Changing a nanobody against a fungal phosphopantetheinyl transferase

The target is a 4'-phosphopantetheinyl transferase domain-containing protein from Umbelopsis, possibly just one domain of it: MLLGIGVDIVHLPRIAKILTRRQNNCHLLCRRILSSKEQADFQARFPNAVKSNHTEADPNVVRFLATCWSIKEAMYKAMYPERKLTWKEVTVDRIAGGKPRAILAGQDKSIHTHISVSHDGDYAVAYAVIEKL

The starting nanobody, numbered sequentially along its chain as the target is: QVKLQESGGGLVQPGESLTLSCAVSVRNFSKYFAGWYRQAPGKQREMVASIISKSLILYLDSVKGRFTVSRDNTKNTVKLQMNSLKPEDTAIYYCNAGPLDPDDDEDYWGQGTQVTVSS

In silico complex, binder last:
């Protein structure tokens, strides 16, 4: 049974601007939107990006955060209004071959999520399809 | 396989200019971010300049106004024009590129080209 579909579009310059507006913005954004697993993955991949003194926008960091942001927004829209997801209830990781997937917090094995993301120009788009088997 | 080849490094005097070039062997370069990092001895690698999109170009603060990054999607090249070079710009400069599409989460690096600004 289809529970919902969500789509979100992210403007990459907006993500970069959030990261560069003030010192520590990358660290603060990561703490706000990333789950504990995603924060560990981010720290392992970008150890310098979370240092308290300086965080510079970096294309790999922008790509990582824009991907997480767009997927979580799409997931939120797919479950709204029946369930109002928080940022940390969704964990984005990758399966074999590098494709992103979204893991929803909880123990309901009947809930399956399907994600697709694409980029063109300044924009990233994420689709989320959520079904109950 | 994606390959990056840098050229244009060398030894220069303070105040002089250099142009670095990088050839990127991909089918659709317009779908890639591309740019330049540098690493001086004993220091961590740092982003110097990168083109994510035509509306989003990033620069290290200490090089703004002196360095210009550009790309040619027809020739699959990314270039770094370095003007008013200073001894502190001495480093190995690396070309970096990666797909914007998140289905491929890898990025790729060149072998590096040495830039030395004598003091």
């Amino acid at each position: 049974m289809l529970l919902g579909i969500g789509v979100d579009i992210v403007h990459l310059p907006r993500i970069a601007k959030i990261l560069t507006r003030r010192q520590n913005n990358c660290h603060l954004l990561c703490r706000r939107i990333l789950s504990s697993k995603e924060q560990a993955d981010f720290q392992a991949r970008f150890p310098n990006a979370v240092k308290s003194n300086h965080t510079e926008a970096d294309p790999n960091v922008v790509r990582f955060l824009a991907t997480c942001w767009s997927i979580k927004e799409a997931m939120y829209k797919a479950m709204y209004p029946e369930r109002k997801l928080t940022w940390k209830e969704v964990t984005v990781d990758r399966i074999a071959g590098g494709k992103p997937r979204a893991i929803l917090a909880g123990q309901d094995k009947s809930i399956h999520t399907h994600i697709s993301v694409s980029h063109d120009g300044d924009y990233a788009v994420a689709y989320a399809v959520i079904e109950k088997l | 396989q994606v390959k990056l080849q840098e050229s244009g490094g060398g030894l220069v005097q303070p105040g002089e200019s250099l142009t670095l070039s990088c050839a990127v062997s991909v089918r659709n370069f317009s779908k890639y971010f591309a740019g330049w990092y540098r690493q001086a001895p004993g220091k961590q690698r740092e982003m110097v300049a990168s083109i994510i999109s035509k509306s989003l170009i990033l620069y290290l603060d200490s090089v703004k106004g002196r360095f210009t990054v550009s790309r040619d999607n027809t020739k699959n090249t990314v270039k770094l024009q370095m003007n008013s070079l200073k001894p502190e710009d001495t480093a190995i400069y690396y070309c970096n590129a990666g797909p914007l599409d998140p289905d491929d989460d890898e990025d790729y690096w060149g072998q590096g080209t040495q830039v030395t600004v004598s003091s």

Every structure and outcome here comes from a prediction model, and none has been measured in an experiment.

Q: Round 1 makes the change Ser50Val in the binder's CDR2, where the serine rests against the target's Pro59. What does valine do there?

A: Predicted affinity is much lower, and the starting design remains the incumbent. The model cannot place the variant with confidence, so any reason is tentative: a branched side chain may be too bulky this close to Pro59.

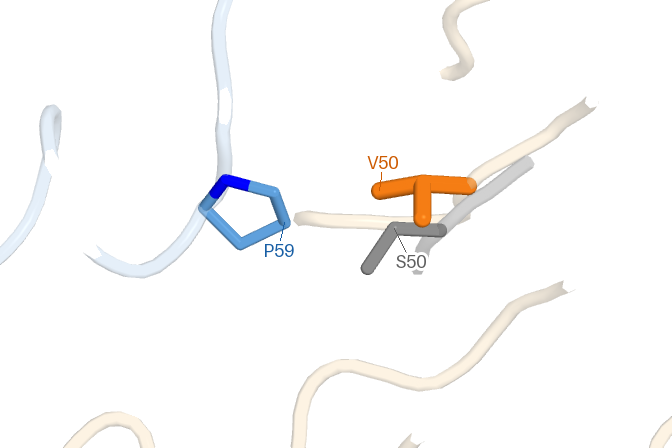
Ser50Val beside the target's Pro59, with the old side chain gray, the new one orange and target residues blue. The close-ups each come from a single predicted structure, whose polar contacts are dashed; only those that persist from model to model count as bonds in the text.

Q: Asp107, in the binder's CDR3, hydrogen bonds to the target's Asn60. How does Asp107Ser fare?

A: It is predicted to bind much more tightly and becomes the incumbent. Serine keeps the hydrogen bond, the binder's Asn96 adds another to Asn60, and its Tyr37 packs on the target's Asp58, though contacts with the target's His119 are lost. A small, neutral partner may suit Asn60 better, especially with the acidic Asp58 nearby.

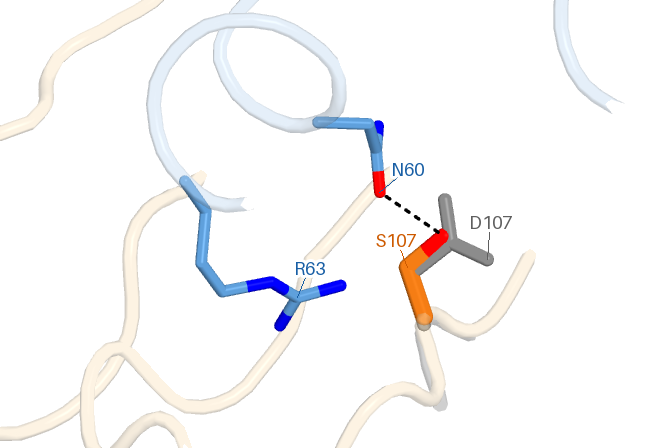
Asp107Ser with the target's Asn60 and Arg63.

Q: The binder's Leu58, in CDR2, lies on the target's Ala57 and Asp58, while Asp103, in CDR3, only grazes target Arg94, Gly98 to Pro100, and Val117. What comes of Leu58Met/Asp103Val?

A: By the model, this variant is less likely to bind, and it is dropped. Met58 touches only Ala57, while Val103 packs on Val117 and makes a backbone hydrogen bond to Arg94. These contacts do not explain the decline, and either change could be responsible.

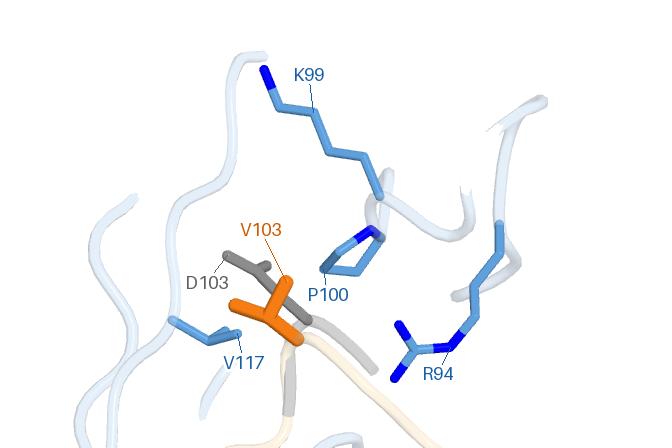
Asp103Val with the target's Arg94, Lys99, Pro100 and Val117.

Q: In the binder's CDR2, Ile52 sits on Pro59 and Val62 of a target helix. What about Ile52Met?

A: Predicted affinity is higher, so Met52 is carried forward. It touches the same two residues, but an unbranched, flexible chain may fit this nonpolar patch more closely.

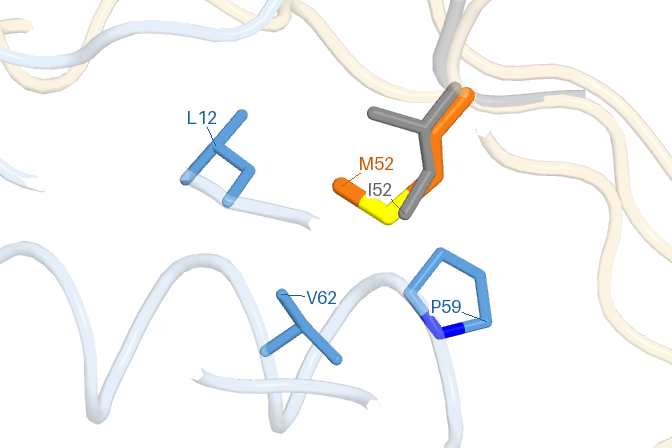
Ile52Met with the target's Leu12, Pro59 and Val62.

Q: The binder's Glu106, in CDR3, makes a backbone hydrogen bond to the target's Arg63. What is the effect of Glu106Gln?

A: Predicted affinity is about the same, and the incumbent stands. Glutamine keeps the backbone bond, which probably explains why losing the charge matters little.

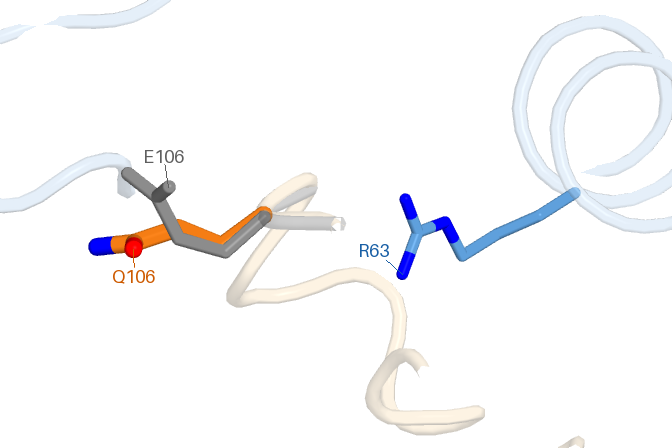
Glu106Gln next to the target's Arg63.

Q: Gly98 of the binder's CDR3 just brushes the target's Arg63. How does the model judge Gly98Ser?

A: The variant is much less likely to bind, by the model, and is set aside. Serine gains a hydrogen bond to the target's Asn60, but the binder's Phe33 loses its packing on Asn60 and Arg63, and its Tyr37 no longer packs on target Asp58. Even a small side chain seems to disturb the neighbors, at a cost the new bond cannot repay.

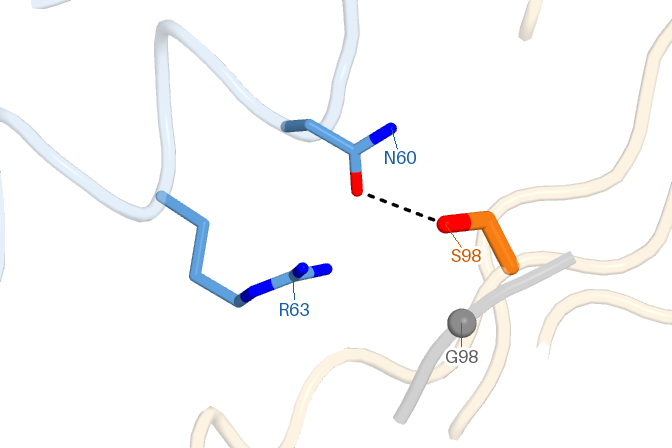
Gly98Ser in the binder, with the target's Asn60 and Arg63.

Q: The binder's Ser53, in CDR2, hydrogen bonds to Asp122 in a target loop, and Glu106 has its backbone bond to target Arg63. Where does Ser53Thr/Glu106Arg lead?

A: This design is predicted to bind more tightly and takes over as the incumbent. Thr53 keeps the hydrogen bond and packs on the target's Gly121 and Asp122, while the binder's Met52 now reaches Arg63. Arg106 makes the same backbone bond as before. Threonine's extra methyl group is a plausible cause, but this round alone cannot separate the two changes.

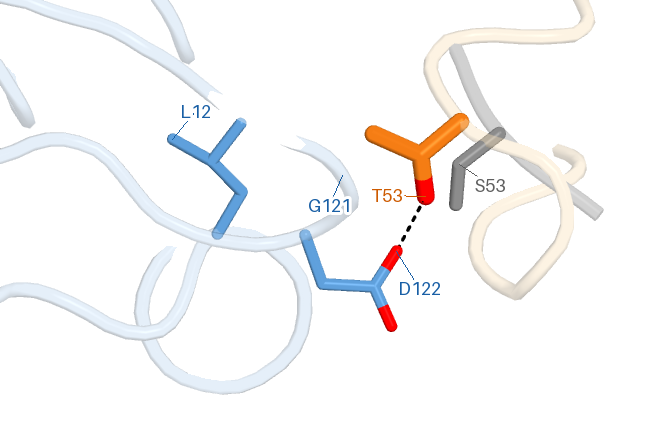
Ser53Thr with the target's Leu12, Gly121 and Asp122.

Q: The binder's Gly98 lies lightly against target Arg63, and its Asp103 skims the target surface around Lys99 and Val117. What follows from Gly98Trp/Asp103Tyr?

A: Predicted affinity falls sharply, and neither change is kept. Trp98 packs on the target's Arg45 and Asn60. Tyr103 packs on target Gly98 to Pro100 and hydrogen bonds to the Val117 backbone. Yet the binder's Phe33 comes off Pro59 and Asn60. The echo of round 6 suggests crowding at binder position 98, although the tyrosine may contribute.

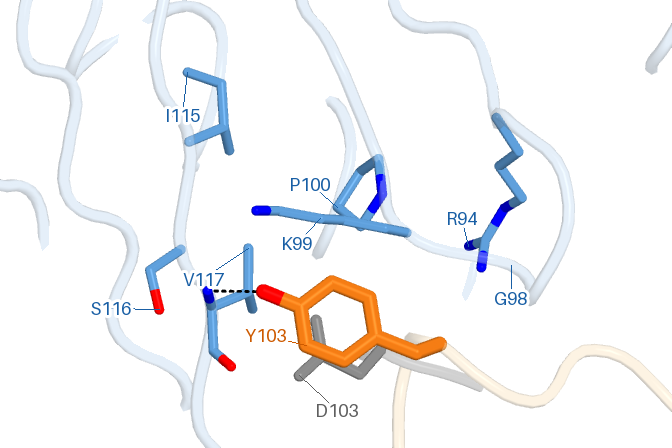
Asp103Tyr with the target's Arg94, Gly98 to Pro100, and Ile115 to Val117.

Q: Leu100, in the binder's CDR3, leans on His119 in a target strand. What happens with Leu100Ile?

A: Predicted binding is essentially unchanged, so leucine stays. Isoleucine also packs on His119, and the binder's Asp101 picks up contacts with target Ser118 and His119 to no evident benefit. The site seems to accept either shape.

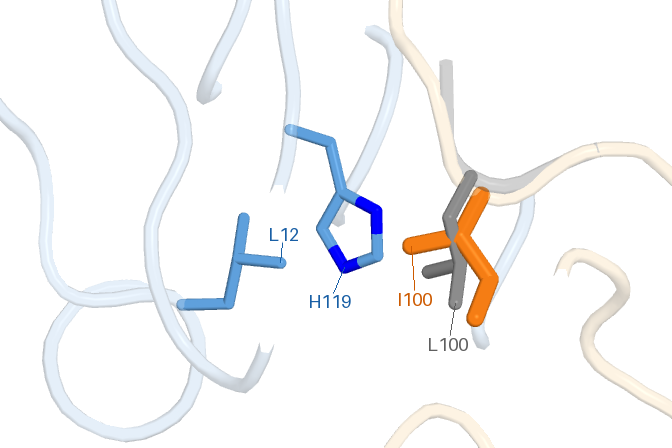
Leu100Ile with the target's Leu12 and His119.

Q: The binder's Met52 covers target Pro59, Val62 and Arg63, while nearby Lys54 has no lasting contact with the target. How does Met52Glu/Lys54Asn turn out?

A: It is predicted to bind far more weakly and is discarded. No reliable pose emerges. Putting a carboxylate against proline and valine is probably costly, even with Arg63 close by, but a role for Asn54 cannot be excluded.

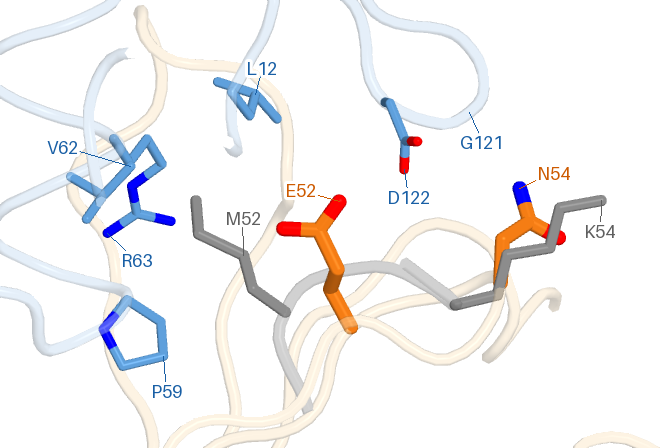
Met52Glu/Lys54Asn laid onto the earlier design's pose, with the target's Leu12, Pro59, Val62, Arg63, Gly121 and Asp122.

Q: The binder's Arg106 bonds through its backbone to the target's Arg63. What does Arg106Glu do?

A: Predicted affinity hardly moves, and the incumbent keeps its arginine. The backbone bond survives the charge reversal, so the side chain appears to matter little. This variant is also the round 4 design with only Ser53Thr added, which points to threonine as the source of the gain in round 7.

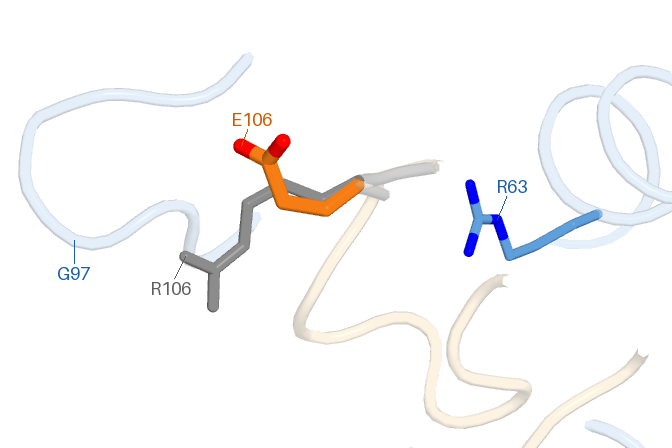
Arg106Glu with the target's Arg63 and Gly97.

Q: The binder's Pro102, in CDR3, packs on target Thr67 and Val117 to His119, with a backbone bond to Arg94. Its Met52 lies across target Pro59, Val62 and Arg63. What is the verdict on Met52Tyr/Pro102Ile?

A: The model finds it far less likely to bind, so the incumbent holds. Tyr52 keeps methionine's partners, reaches the target's Leu12 and hydrogen bonds to the Arg63 backbone. Ile102 gives up Ser118 and His119 and touches Arg63. The aromatic ring may be too large, or CDR3 may need proline's rigidity; the pair does not tell us which.

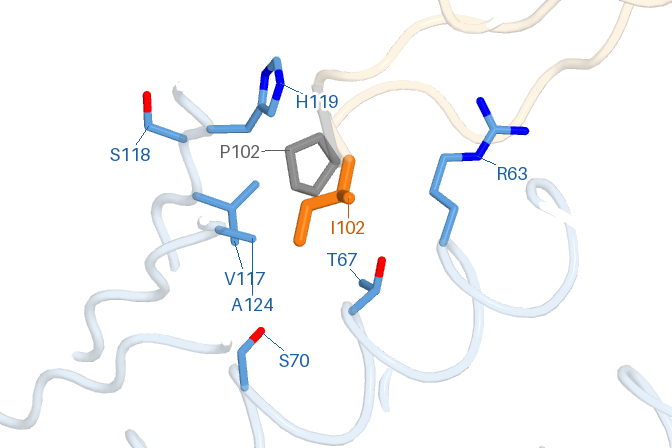
Pro102Ile with the target's Arg63, Thr67, Ser70, Val117 to His119, and Ala124.

Q: With the binder's Ser50 against target Pro59 and its Arg106 backbone bonded to target Arg63, what should we expect of Ser50Pro/Arg106Glu?

A: Predicted affinity is much lower, and the pair is dropped. Pro50 still touches Pro59 and the backbone bond at 106 remains, but the binder's Tyr37 loses a hydrogen bond to target Asn60 and its Gln44 comes off target Asn48. Arg106Glu alone made little difference, which implicates the proline. Like valine, it replaces serine's small polar group with something bulkier, and it may also distort the backbone.

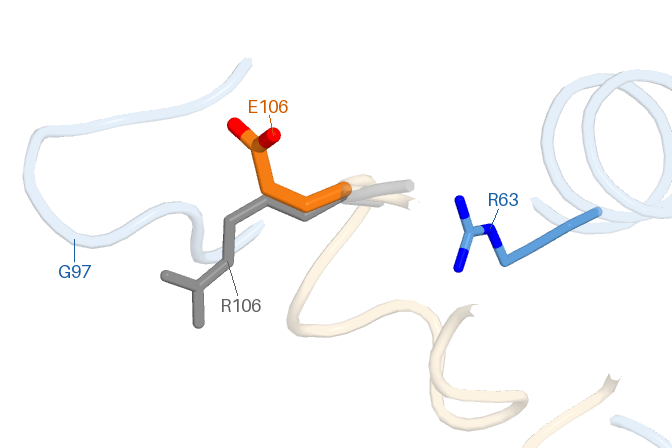
Arg106Glu beside the target's Arg63 and Gly97.

Q: Again the binder's Met52 spans target Pro59, Val62 and Arg63, and Arg106 meets Arg63 through its backbone. How does Met52Ile/Arg106Asp compare?

A: It is predicted to bind more weakly and is not kept. Asp106 preserves the backbone bond, but Ile52 does not reach Arg63, and the binder's Leu58 loses touch with Pro59. Round 4 suggests that giving up methionine is the main cost, though aspartate is untested on its own.

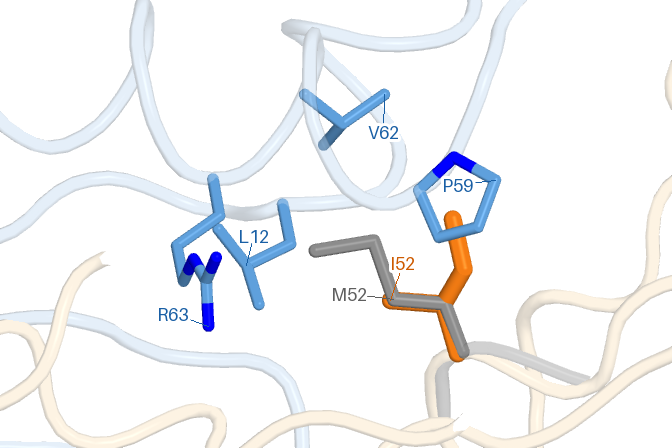
Met52Ile with the target's Leu12, Pro59, Val62 and Arg63.

Q: Back at the binder's Leu100, which rests on the target's His119, what does Leu100Asn bring?

A: The variant is about as likely to bind, by the model, and the incumbent remains. Asparagine packs on His119 too, so this contact apparently does not need a hydrophobic side chain.

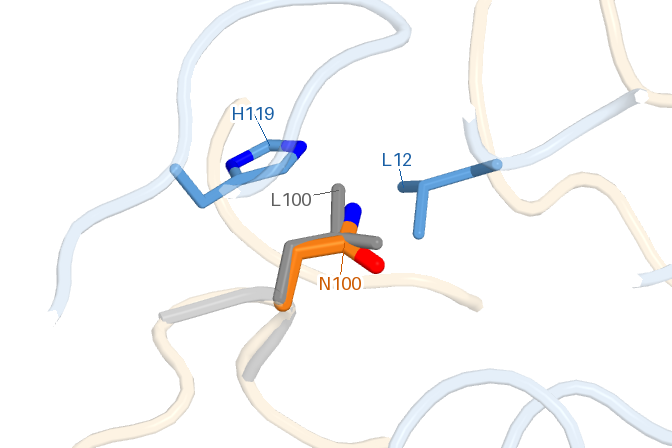
Leu100Asn with the target's Leu12 and His119.

Q: The binder's Leu58 now touches target Ala57, Asp58 and Pro59, and Arg106 still has its backbone bond to target Arg63. What results from Leu58Pro/Arg106Gly?

A: Predicted affinity is higher, and both changes enter the incumbent. Pro58 touches only Ala57, which the binder's framework Met47 now also packs on, and Gly106 keeps the backbone bond. Met58 likewise touched only Ala57 in round 3, so the contacts offer no clear explanation. Proline's stiffness or glycine's freedom could help, but neither is tested alone.

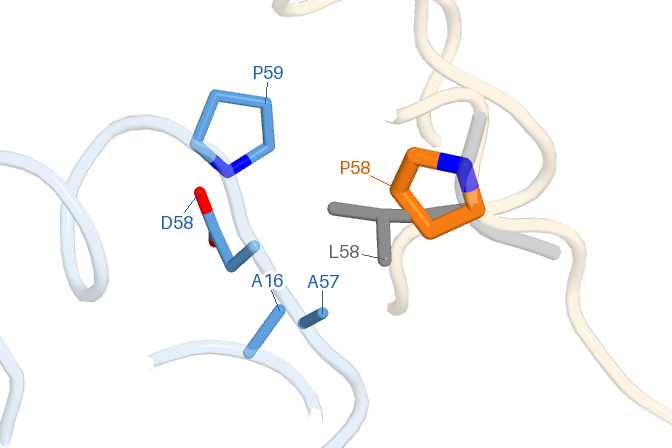
Leu58Pro with the target's Ala16, Ala57, Asp58 and Pro59.

Q: In the binder's CDR3, Asp101 has only faint contact with target Val117 to His119. Asp105 forms salt bridges with target Arg45 and Arg94, and backbone bonds to Arg45 and Arg63. What does Asp101Tyr/Asp105Ser give?

A: The variant is predicted to bind much more weakly, and the incumbent stays. Tyr101 packs on His119 and bonds to it through the backbone, but Ser105 has no stable contact with the target. Losing a carboxylate held by two arginines is the likeliest cause, although the tyrosine may share the blame.

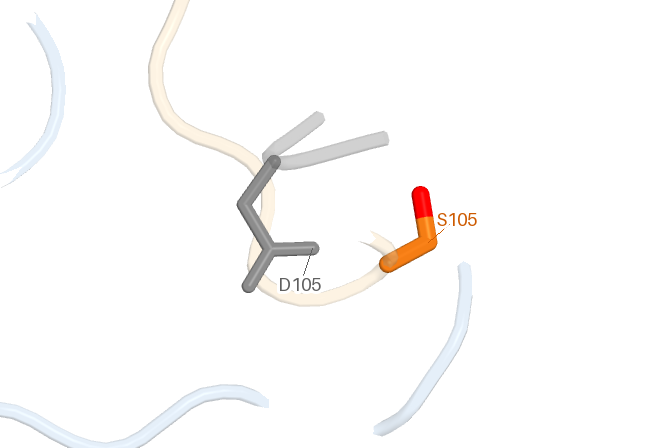
Asp105Ser, with the old binder laid onto the new pose and no target residue close enough to be drawn.

The best design overall is that of round 16, which differs from the start by Ile52Met/Ser53Thr/Leu58Pro/Glu106Gly/Asp107Ser. It has a confidently modelled interface and is predicted to bind much more tightly than the starting nanobody.

Its sequence is: QVKLQESGGGLVQPGESLTLSCAVSVRNFSKYFAGWYRQAPGKQREMVASIMTKSLIPYLDSVKGRFTVSRDNTKNTVKLQMNSLKPEDTAIYYCNAGPLDPDDDGSYWGQGTQVTVSS

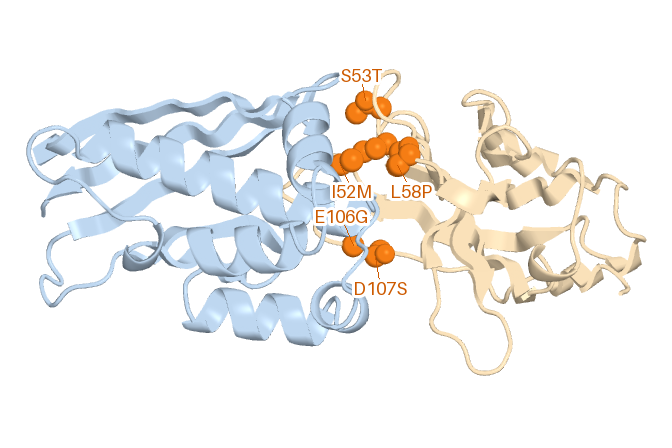
The final complex, with the target pale blue, the binder pale orange and the side chains that differ from the start as orange spheres.

What, then, does this target want from a binder? The predictions favor a close fit around its helix from Pro59 to Arg63. On the binder, that means a small serine at 50, a flexible, nonpolar methionine at 52, and glycine at 98, which seems to let Phe33 lie on the helix. The target's Asn60 is served by neutral hydrogen bonding partners: Tyr37, Asn96 and, above all, serine in place of aspartate at 107.

Around that core, the predictions favor threonine at binder position 53 against the target's Asp122. They also support keeping the binder's Asp105 between target Arg45 and Arg94, and its Pro102 against target Thr67, Val117 and Ser118, though both were changed only in pairs. Binder Pro58 and Gly106 are favored as a combination. Position 100 accepts leucine, isoleucine or asparagine, and 106, which bonds through its backbone, accepts either charge.

The predictions argue against valine or proline at binder position 50, added bulk at 98 and, less certainly, a charged or aromatic residue at 52. A new contact is of little use here if it comes at the expense of the packing on the target's helix.